The target was a bacterial cupin type-2 domain-containing protein.

Target sequence: MKTITTLLLSLFSLLVYSQEFVGEFNKVRPDSAFENIHIHQISTNPNSTTFAIWVKNKVKIHKHVNHVEHIYITQGEGRFQLGSTTYHIEPGDLIIVPEDTWHGVSVTSDVPLRVISIQTPEFNGIDRIFKD

Starting binder sequence: VSEELYRKYYEELKRFNERTYRAWIDPDAKPFTPEEYQRLLDELIEVYAQLVRYAKDPRKKAAYERILRRLREQRQQ

This is the structural model for those sequences.
């Protein structure tokens, strides 16, 4: 009786551990050839969406009215505009873009910019407004 | 039945996002007109209303309700 109960509790713990993604981000690759921007959705749920994003040239100035975006740079360099301020960005940098905040990037490195982008809440395709 | 409807509307959300997402990664894409934006917002509100209705997980349901509320507030502006 007690041995069976202990085993069941252990099995229950194992069943709860399942994750959608566990891996090395530096091994994530674009799904296809691309000219400027490639975006791969790693995970999504109602609370957040996680993307891998590659940029060769630039992302036009835009904003997310109802989403906060967390951007972690893993490869490449560029000039990142956040509001009225432009920052040099490089691997290891973290950028927090508040809701309704203009932002964009111009890539300055030969290699593409590669970032982790986490948006909260879940991404939708109309909560992006371009300045131009 | 209910789970099938949930998956149906989740797939509709994915297709909505794919349809609208490409507009911003294309440097030549035109912005949505105000009329297009309102129609798209109404579509998105409907999809999230159905996700609220059919989600079984109470945490997902609550999160969808928060999203739906914000979209409806945005619509009323």
């Amino acid at each position: 009786m007690k041995t069976i109960t202990t085993l069941l509790l252990s099995l229950f713990s194992l069943l709860v551990y399942s994750q959608e993604f566990v891996g090395e981000f530096n091994k994530v690759r674009p799904d296809s050839a691309f000219e400027n921007i490639h975006i791969h959705q790693i995970s999504t749920n109602p609370n957040s969406t996680t993307f891998a994003i590659w940029v060769k040239n630039k992302v036009k100035i835009h904003k997310h009215v109802n989403h906060v975006e967390h951007i972690y740079i893993t490869q490449g360099e560029g000039r990142f505009q956040l509001g009225s301020t432009t920052y040099h960005i490089e691997p290891g940098d973290l950028i927090i873009v508040p809701e309704d905040t203009w932002h964009g990037v111009s890539v300055t490195s030969d290699v593409p910019l590669r970032v982790i982008s986490i948006q909260t809440p879940e991404f939708n395709g109309i909560d992006r407004i371009f300045k131009d | 039945v209910s789970e099938e409807l949930y998956r149906k509307y989740y797939e509709e959300l994915k297709r909505f996002n794919e349809r609208t997402y490409r507009a911003w990664i294309d440097p030549d894409a035109k912005p949505f007109t105000p009329e297009e934006y309102q129609r798209l917002l109404d579509e998105l509100i409907e999809v999230y209303a159905q996700l609220v209705r059919y989600a079984k997980d109470p945490r997902k349901k609550a999160a969808y309700e928060r999203i739906l509320r914000r979209l409806r507030e945005q619509r009323q502006q």

All structures and binding effects described here were computed and should not be taken as experimental findings.

The first design put serine in place of the binder's Asn17, leucine in place of Phe32 and tryptophan in place of Tyr37. Asn17, in helix 1, had hydrogen-bonded to the backbone of target Phe123 and Gly125. Loop residue Phe32 had grazed target Gly125 and Ile126, and Tyr37, in helix 2, had rested against Ile126. The predicted consequence for complex formation was a large loss. No reliable binding arrangement emerged, and no single swap could be blamed.

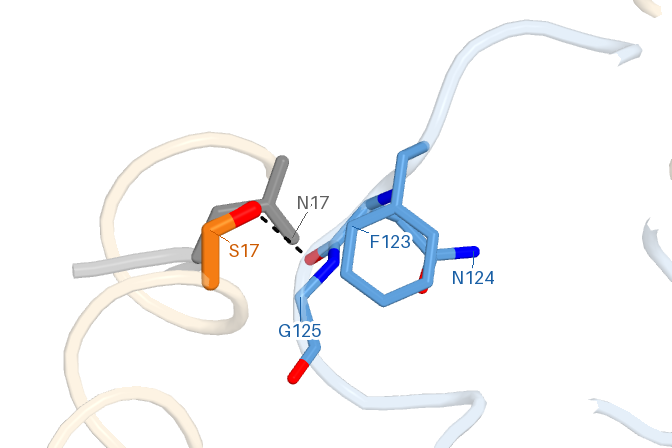
Serine in place of Asn17 near target Phe123, Asn124 and Gly125, with the old side chain gray, the new one orange and target residues blue. Each close-up shows one of several predicted models, with close polar atoms joined by dashes; the description keeps to bonds found in a majority of the models.

The second design had isoleucine in place of Leu44, a helix 2 residue lying against target Asn124 and Ile126. In this variant, the modelled interaction was weakened. The binder could not be placed with certainty, perhaps because isoleucine branches nearer the backbone and fitted this surface less well.

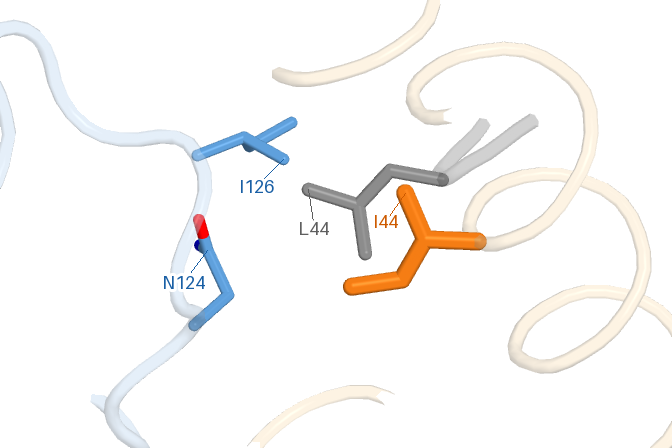
Isoleucine in place of Leu44, with target Asn124 and Ile126.

The third design tested lysine in place of Arg70, which from helix 3 had touched target Asn66 and formed a salt bridge with Glu99. The computed verdict was about neutral, and the starting binder remained the running best. Lysine kept the salt bridge without the Asn66 contact, suggesting that either positive side chain sufficed.

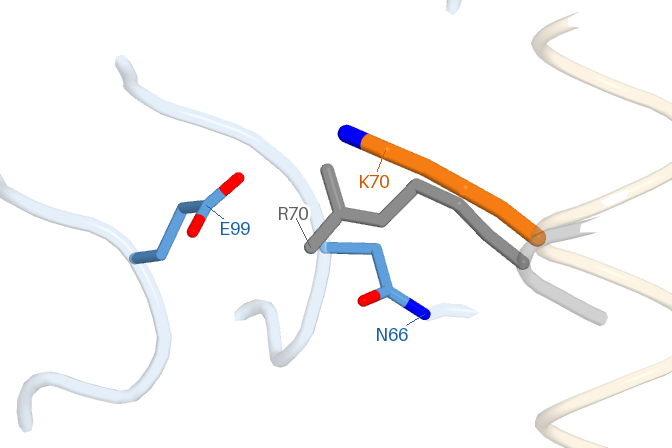
Lysine in place of Arg70, with target Asn66 and Glu99.

The fourth design carried valine in place of Leu41, a helix 2 contact of target Ile126. The prediction was reduced binding. Valine still reached Ile126, but binder Asn17 lost its hold on target Asn124 and Gly125, and binder Lys60 left target Pro46. The shorter side chain may have seated the binder less securely.

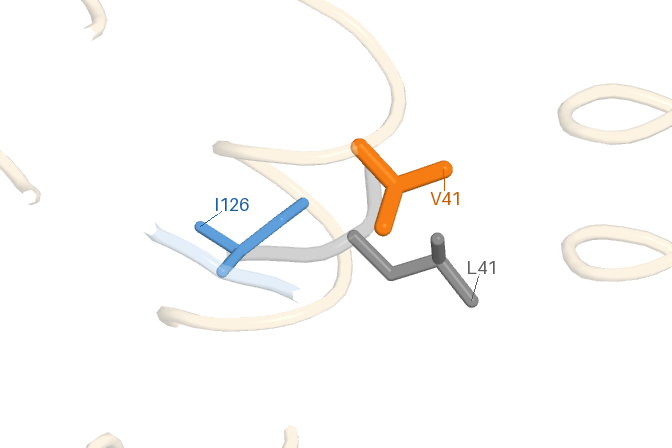
Valine in place of Leu41, with target Ile126.

The fifth design put methionine in place of Arg66, in helix 3, which had hydrogen-bonded to target Asn47. The expected effect on complex formation was a large loss. No dependable arrangement was found, plausibly because methionine could not donate that hydrogen bond.

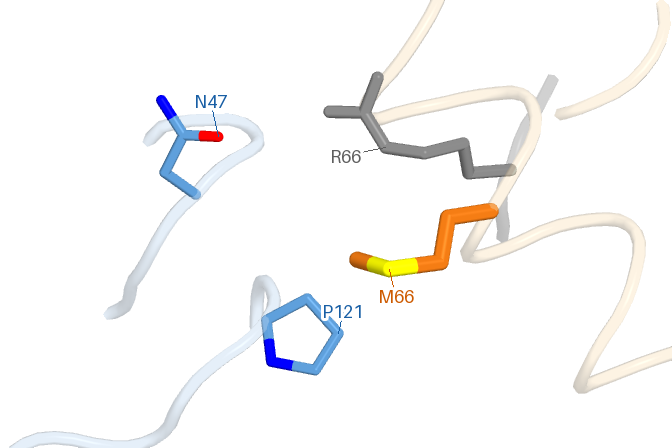
Methionine in place of Arg66, with target Asn47 and Pro121.

The sixth design combined glutamine in place of Ala23, phenylalanine in place of Pro31 and tyrosine in place of Leu41. Ala23, in helix 1, had brushed target Phe130, loop residue Pro31 had lacked a lasting partner, and Leu41 had met target Ile126. The predicted interaction was weakened. Placement became uncertain, and although tyrosine may have crowded Ile126, the other swaps could also have been responsible.

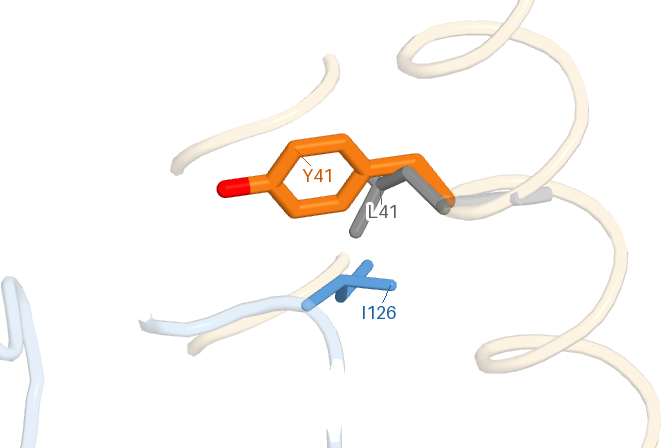
Tyrosine in place of Leu41 near target Ile126, with the variant overlaid on the earlier design's pose.

The seventh design tested glutamine in place of Arg22, a helix 1 residue with no persistent target contact. The computed verdict was a gain, making this the running best. Glutamine lay against target Ile37 and hydrogen-bonded to its backbone. The binder shifted, parting its Asn17 from target Asn124 and its Thr20 from target Ile126. A shorter, neutral amide probably suited the exposed strand backbone and anchored helix 1 there.

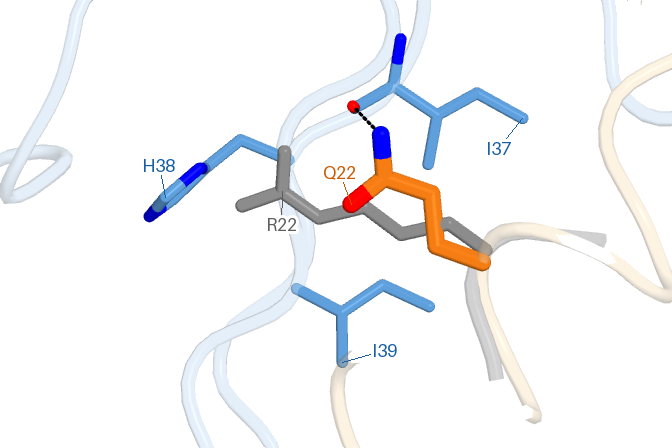
Glutamine in place of Arg22 near target Ile37, His38 and Ile39, with the old binder overlaid on the new pose.

The eighth design had valine in place of Ala63, which sat against target Pro46 from helix 3. The prediction was sharply reduced binding. Valine still touched Pro46, but binder Ile67 no longer did, suggesting that the added bulk held the helix away from the proline.

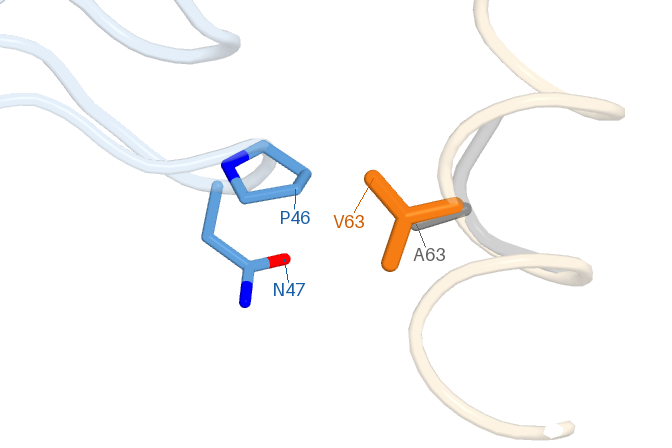
Valine in place of Ala63 near target Pro46 and Asn47, with the old binder overlaid on the new pose.

The ninth design put proline in place of Asp26, phenylalanine in place of Tyr64 and alanine in place of Leu71. Loop residue Asp26 had hydrogen-bonded to target Asn36 and touched Ile37. In helix 3, Tyr64 had met target Pro46 and Leu71 had grazed Asn124. The modelled consequence for the complex was a loss. The binder moved, and of the new residues only phenylalanine kept its contact. Binder Tyr10 gained target Glu122, but binder Trp24 left target His64. Losing the Asp26 hydrogen bond may have contributed.

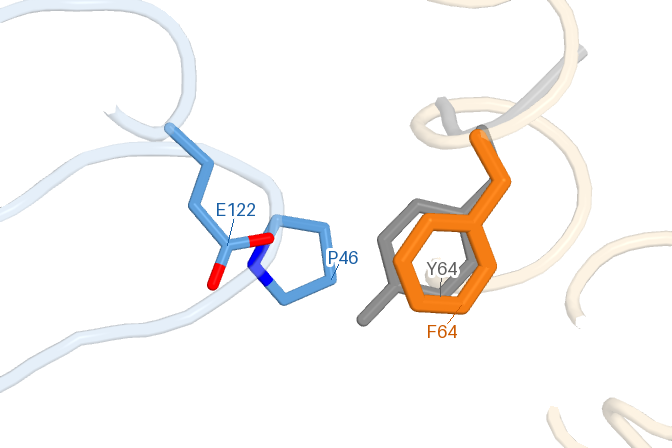
Phenylalanine in place of Tyr64 near target Pro46 and Glu122, with the old binder overlaid on the new pose.

The tenth design combined glutamine in place of Glu18, lysine in place of Gln22 and glutamate in place of Gln74. Glu18, in helix 1, had lain along target Ile39, His40 and Gln41, hydrogen-bonding to the Gln41 backbone. Gln22 had held target Ile37, while Gln74, in helix 3, was by then unengaged. The predicted interaction was weakened. The binder shifted, Glu74 only skimmed target Asn66, and both new helix 1 residues lost the strand, which was the likeliest cause.

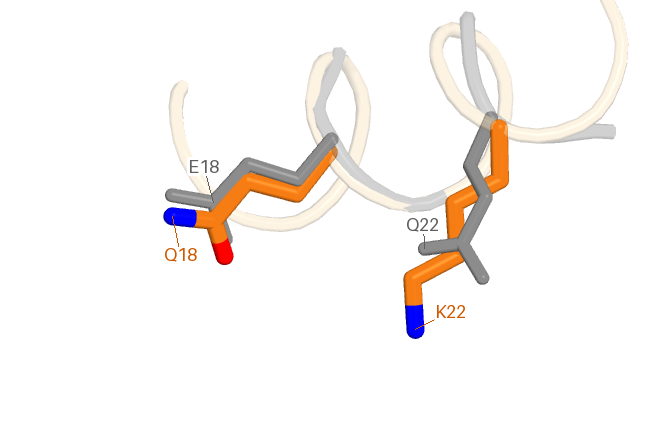
Glutamine in place of Glu18 and lysine in place of Gln22, with the old binder overlaid on the new pose and no target residue near enough to draw.

The eleventh design tested serine in place of Asn17, phenylalanine in place of Tyr64 and isoleucine in place of Arg70. In the running best, Asn17 hydrogen-bonded to target Gln41 and touched Phe51 and Phe123, Tyr64 met target Pro46, and Arg70 had no regular partner. The computed verdict was a large loss. In the shifted complex, Phe64 kept target Pro46 and Ile70 reached Asn66, but serine only grazed Phe123 and Asn124. It may have been too short to replace asparagine, though it was never tested alone.

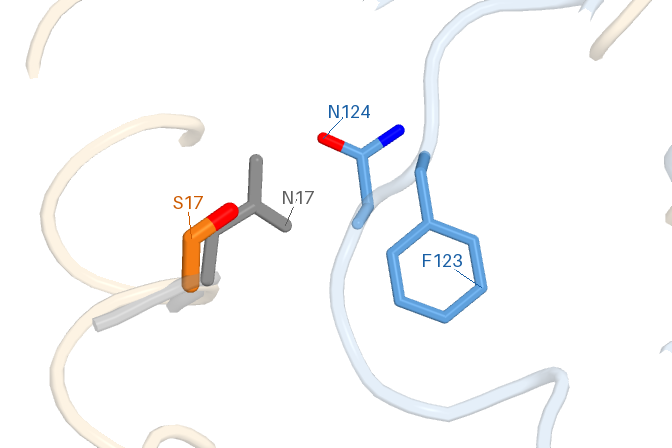
Serine in place of Asn17 near target Phe123 and Asn124, with the old binder overlaid on the new pose.

The twelfth design altered helix 1, with glutamate in place of Lys14, leucine in place of Asn17 and arginine in place of Tyr21. Lys14 and Asn17 had both engaged target Gln41. Tyr21 had nestled among target Ile39, Phe51, His64 and Phe123, hydrogen-bonding to Glu69 and Gln119. The prediction was reduced binding. The binder moved, leaving Glu14 unpartnered, Leu17 against target Asn124 and Arg21 just brushing target Gln41. Arginine probably suited the largely nonpolar pocket poorly, although its effect was not isolated.

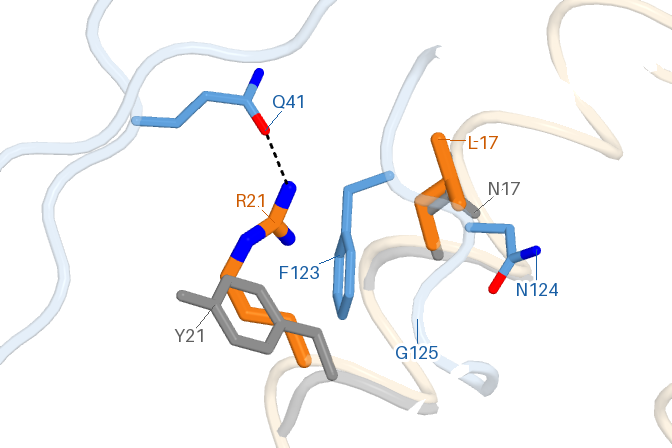
Arginine in place of Tyr21 and leucine in place of Asn17 near target Gln41, Phe123, Asn124 and Gly125, with the old binder overlaid on the new pose.

The thirteenth design put glutamate in place of Leu5, in helix 1, and glutamate in place of Lys30 and methionine in place of Phe32, both in the following loop. None of the old residues had consistently touched the target. The expected consequence for complex formation was a gain, and all three swaps entered the running best. Methionine settled against target Arg128 and binder Trp24 gained target Gly125, while the glutamates stayed free. A flexible side chain may have fitted better along the arginine, but the credit could not be assigned to one swap.

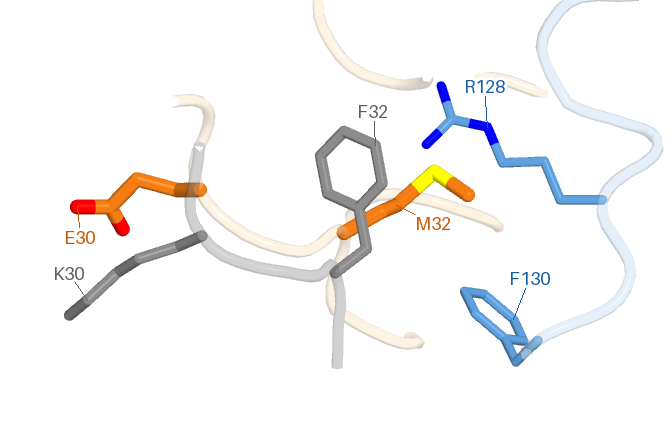
Methionine in place of Phe32 and glutamate in place of Lys30, with target Arg128 and Phe130.

The fourteenth design had aspartate in place of Gln74, which now lightly touched target Asn124, Ile126 and Asp127. In this variant, the modelled interaction was greatly weakened. Aspartate only grazed Ile126, while binder Glu18 lost target Ile39 and binder Trp24 lost target Gly125. Repulsion from target Asp127 was a possible reason.

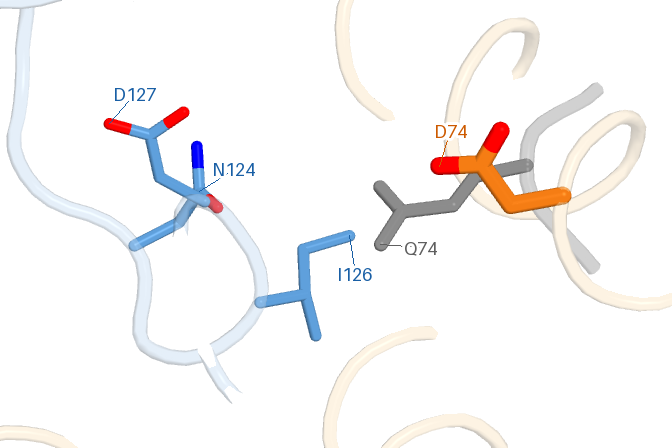
Aspartate in place of Gln74, with target Asn124, Ile126 and Asp127.

The fifteenth design tested isoleucine in place of Val47, a helix 2 residue without a stable target contact. The computed verdict was a large loss. Isoleucine also stayed clear of the target, so direct contacts did not explain the result. Binder Glu18 lost target Ile39 and His40, and binder Tyr21 lost target His64, hinting that the extra bulk disturbed the binder's own helix packing.

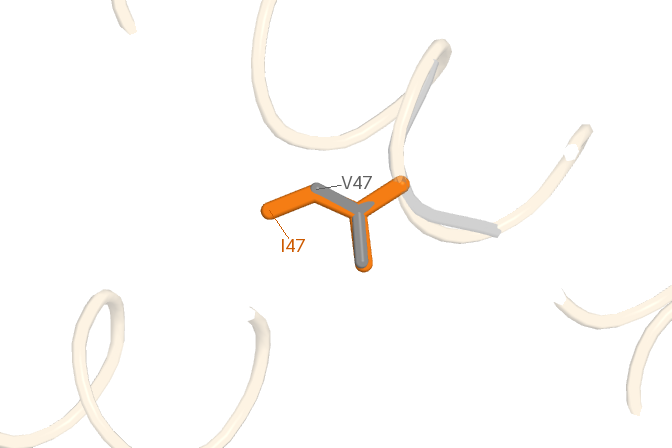
Isoleucine in place of Val47, with the old binder overlaid on the new pose and no target residue near enough to draw.

The sixteenth design carried lysine in place of Tyr48, in helix 2, which had brushed target Glu122 and Phe123. The prediction was enhanced binding, and it became the running best. Lysine formed a salt bridge with Glu122, and binder Tyr64 gained a hydrogen bond to the same residue, although binder Trp24 lost a backbone hydrogen bond to target Lys60. Pairing the acidic side chain probably outweighed that cost.

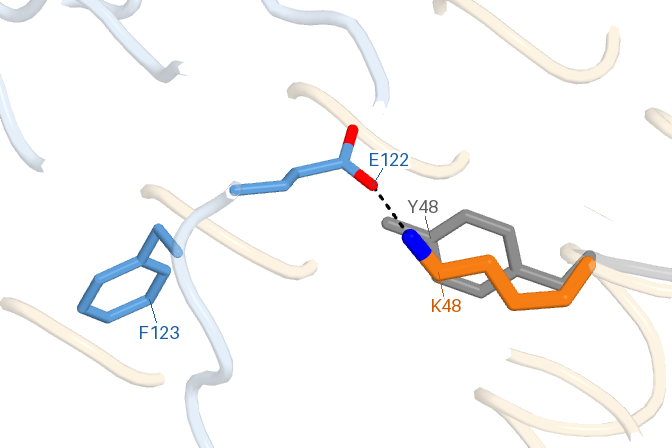
Lysine in place of Tyr48, with target Glu122 and Phe123.

This design was the best overall, with a confidently modelled interface and far better predicted binding than the start. It retained Glu5, Gln22, Glu30, Met32 and Lys48.

Final binder sequence: VSEEEYRKYYEELKRFNERTYQAWIDPDAEPMTPEEYQRLLDELIEVKAQLVRYAKDPRKKAAYERILRRLREQRQQ

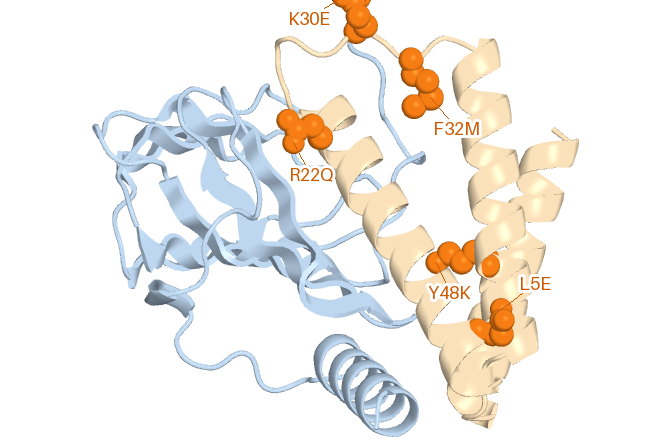
The whole final complex, with the target pale blue, the binder pale orange and side chains differing from the start as orange spheres.

Overall, the predictions favored an interface carried by helix 1. Binder Asn17, Glu18, Gln22 and nearby Asp26 supplied hydrogen bonds along the target's Asn36 to Gln41 stretch. Aromatic Tyr21 filled the pocket at target Phe51 and Phe123 while reaching Glu69 and Gln119, and Trp24 lay between target His64 and Arg128. Several of these preferences rested on contacts or combined swaps only.

Elsewhere, the predictions favored leucines at binder positions 41 and 44 against target Ile126, a small residue at 63 against target Pro46, and a positive charge at 48 facing target Glu122. They disfavored branching near the backbone at 41, 44 and 63, extra bulk at 47, aspartate at 74 and, in the starting arrangement, methionine in place of Arg66.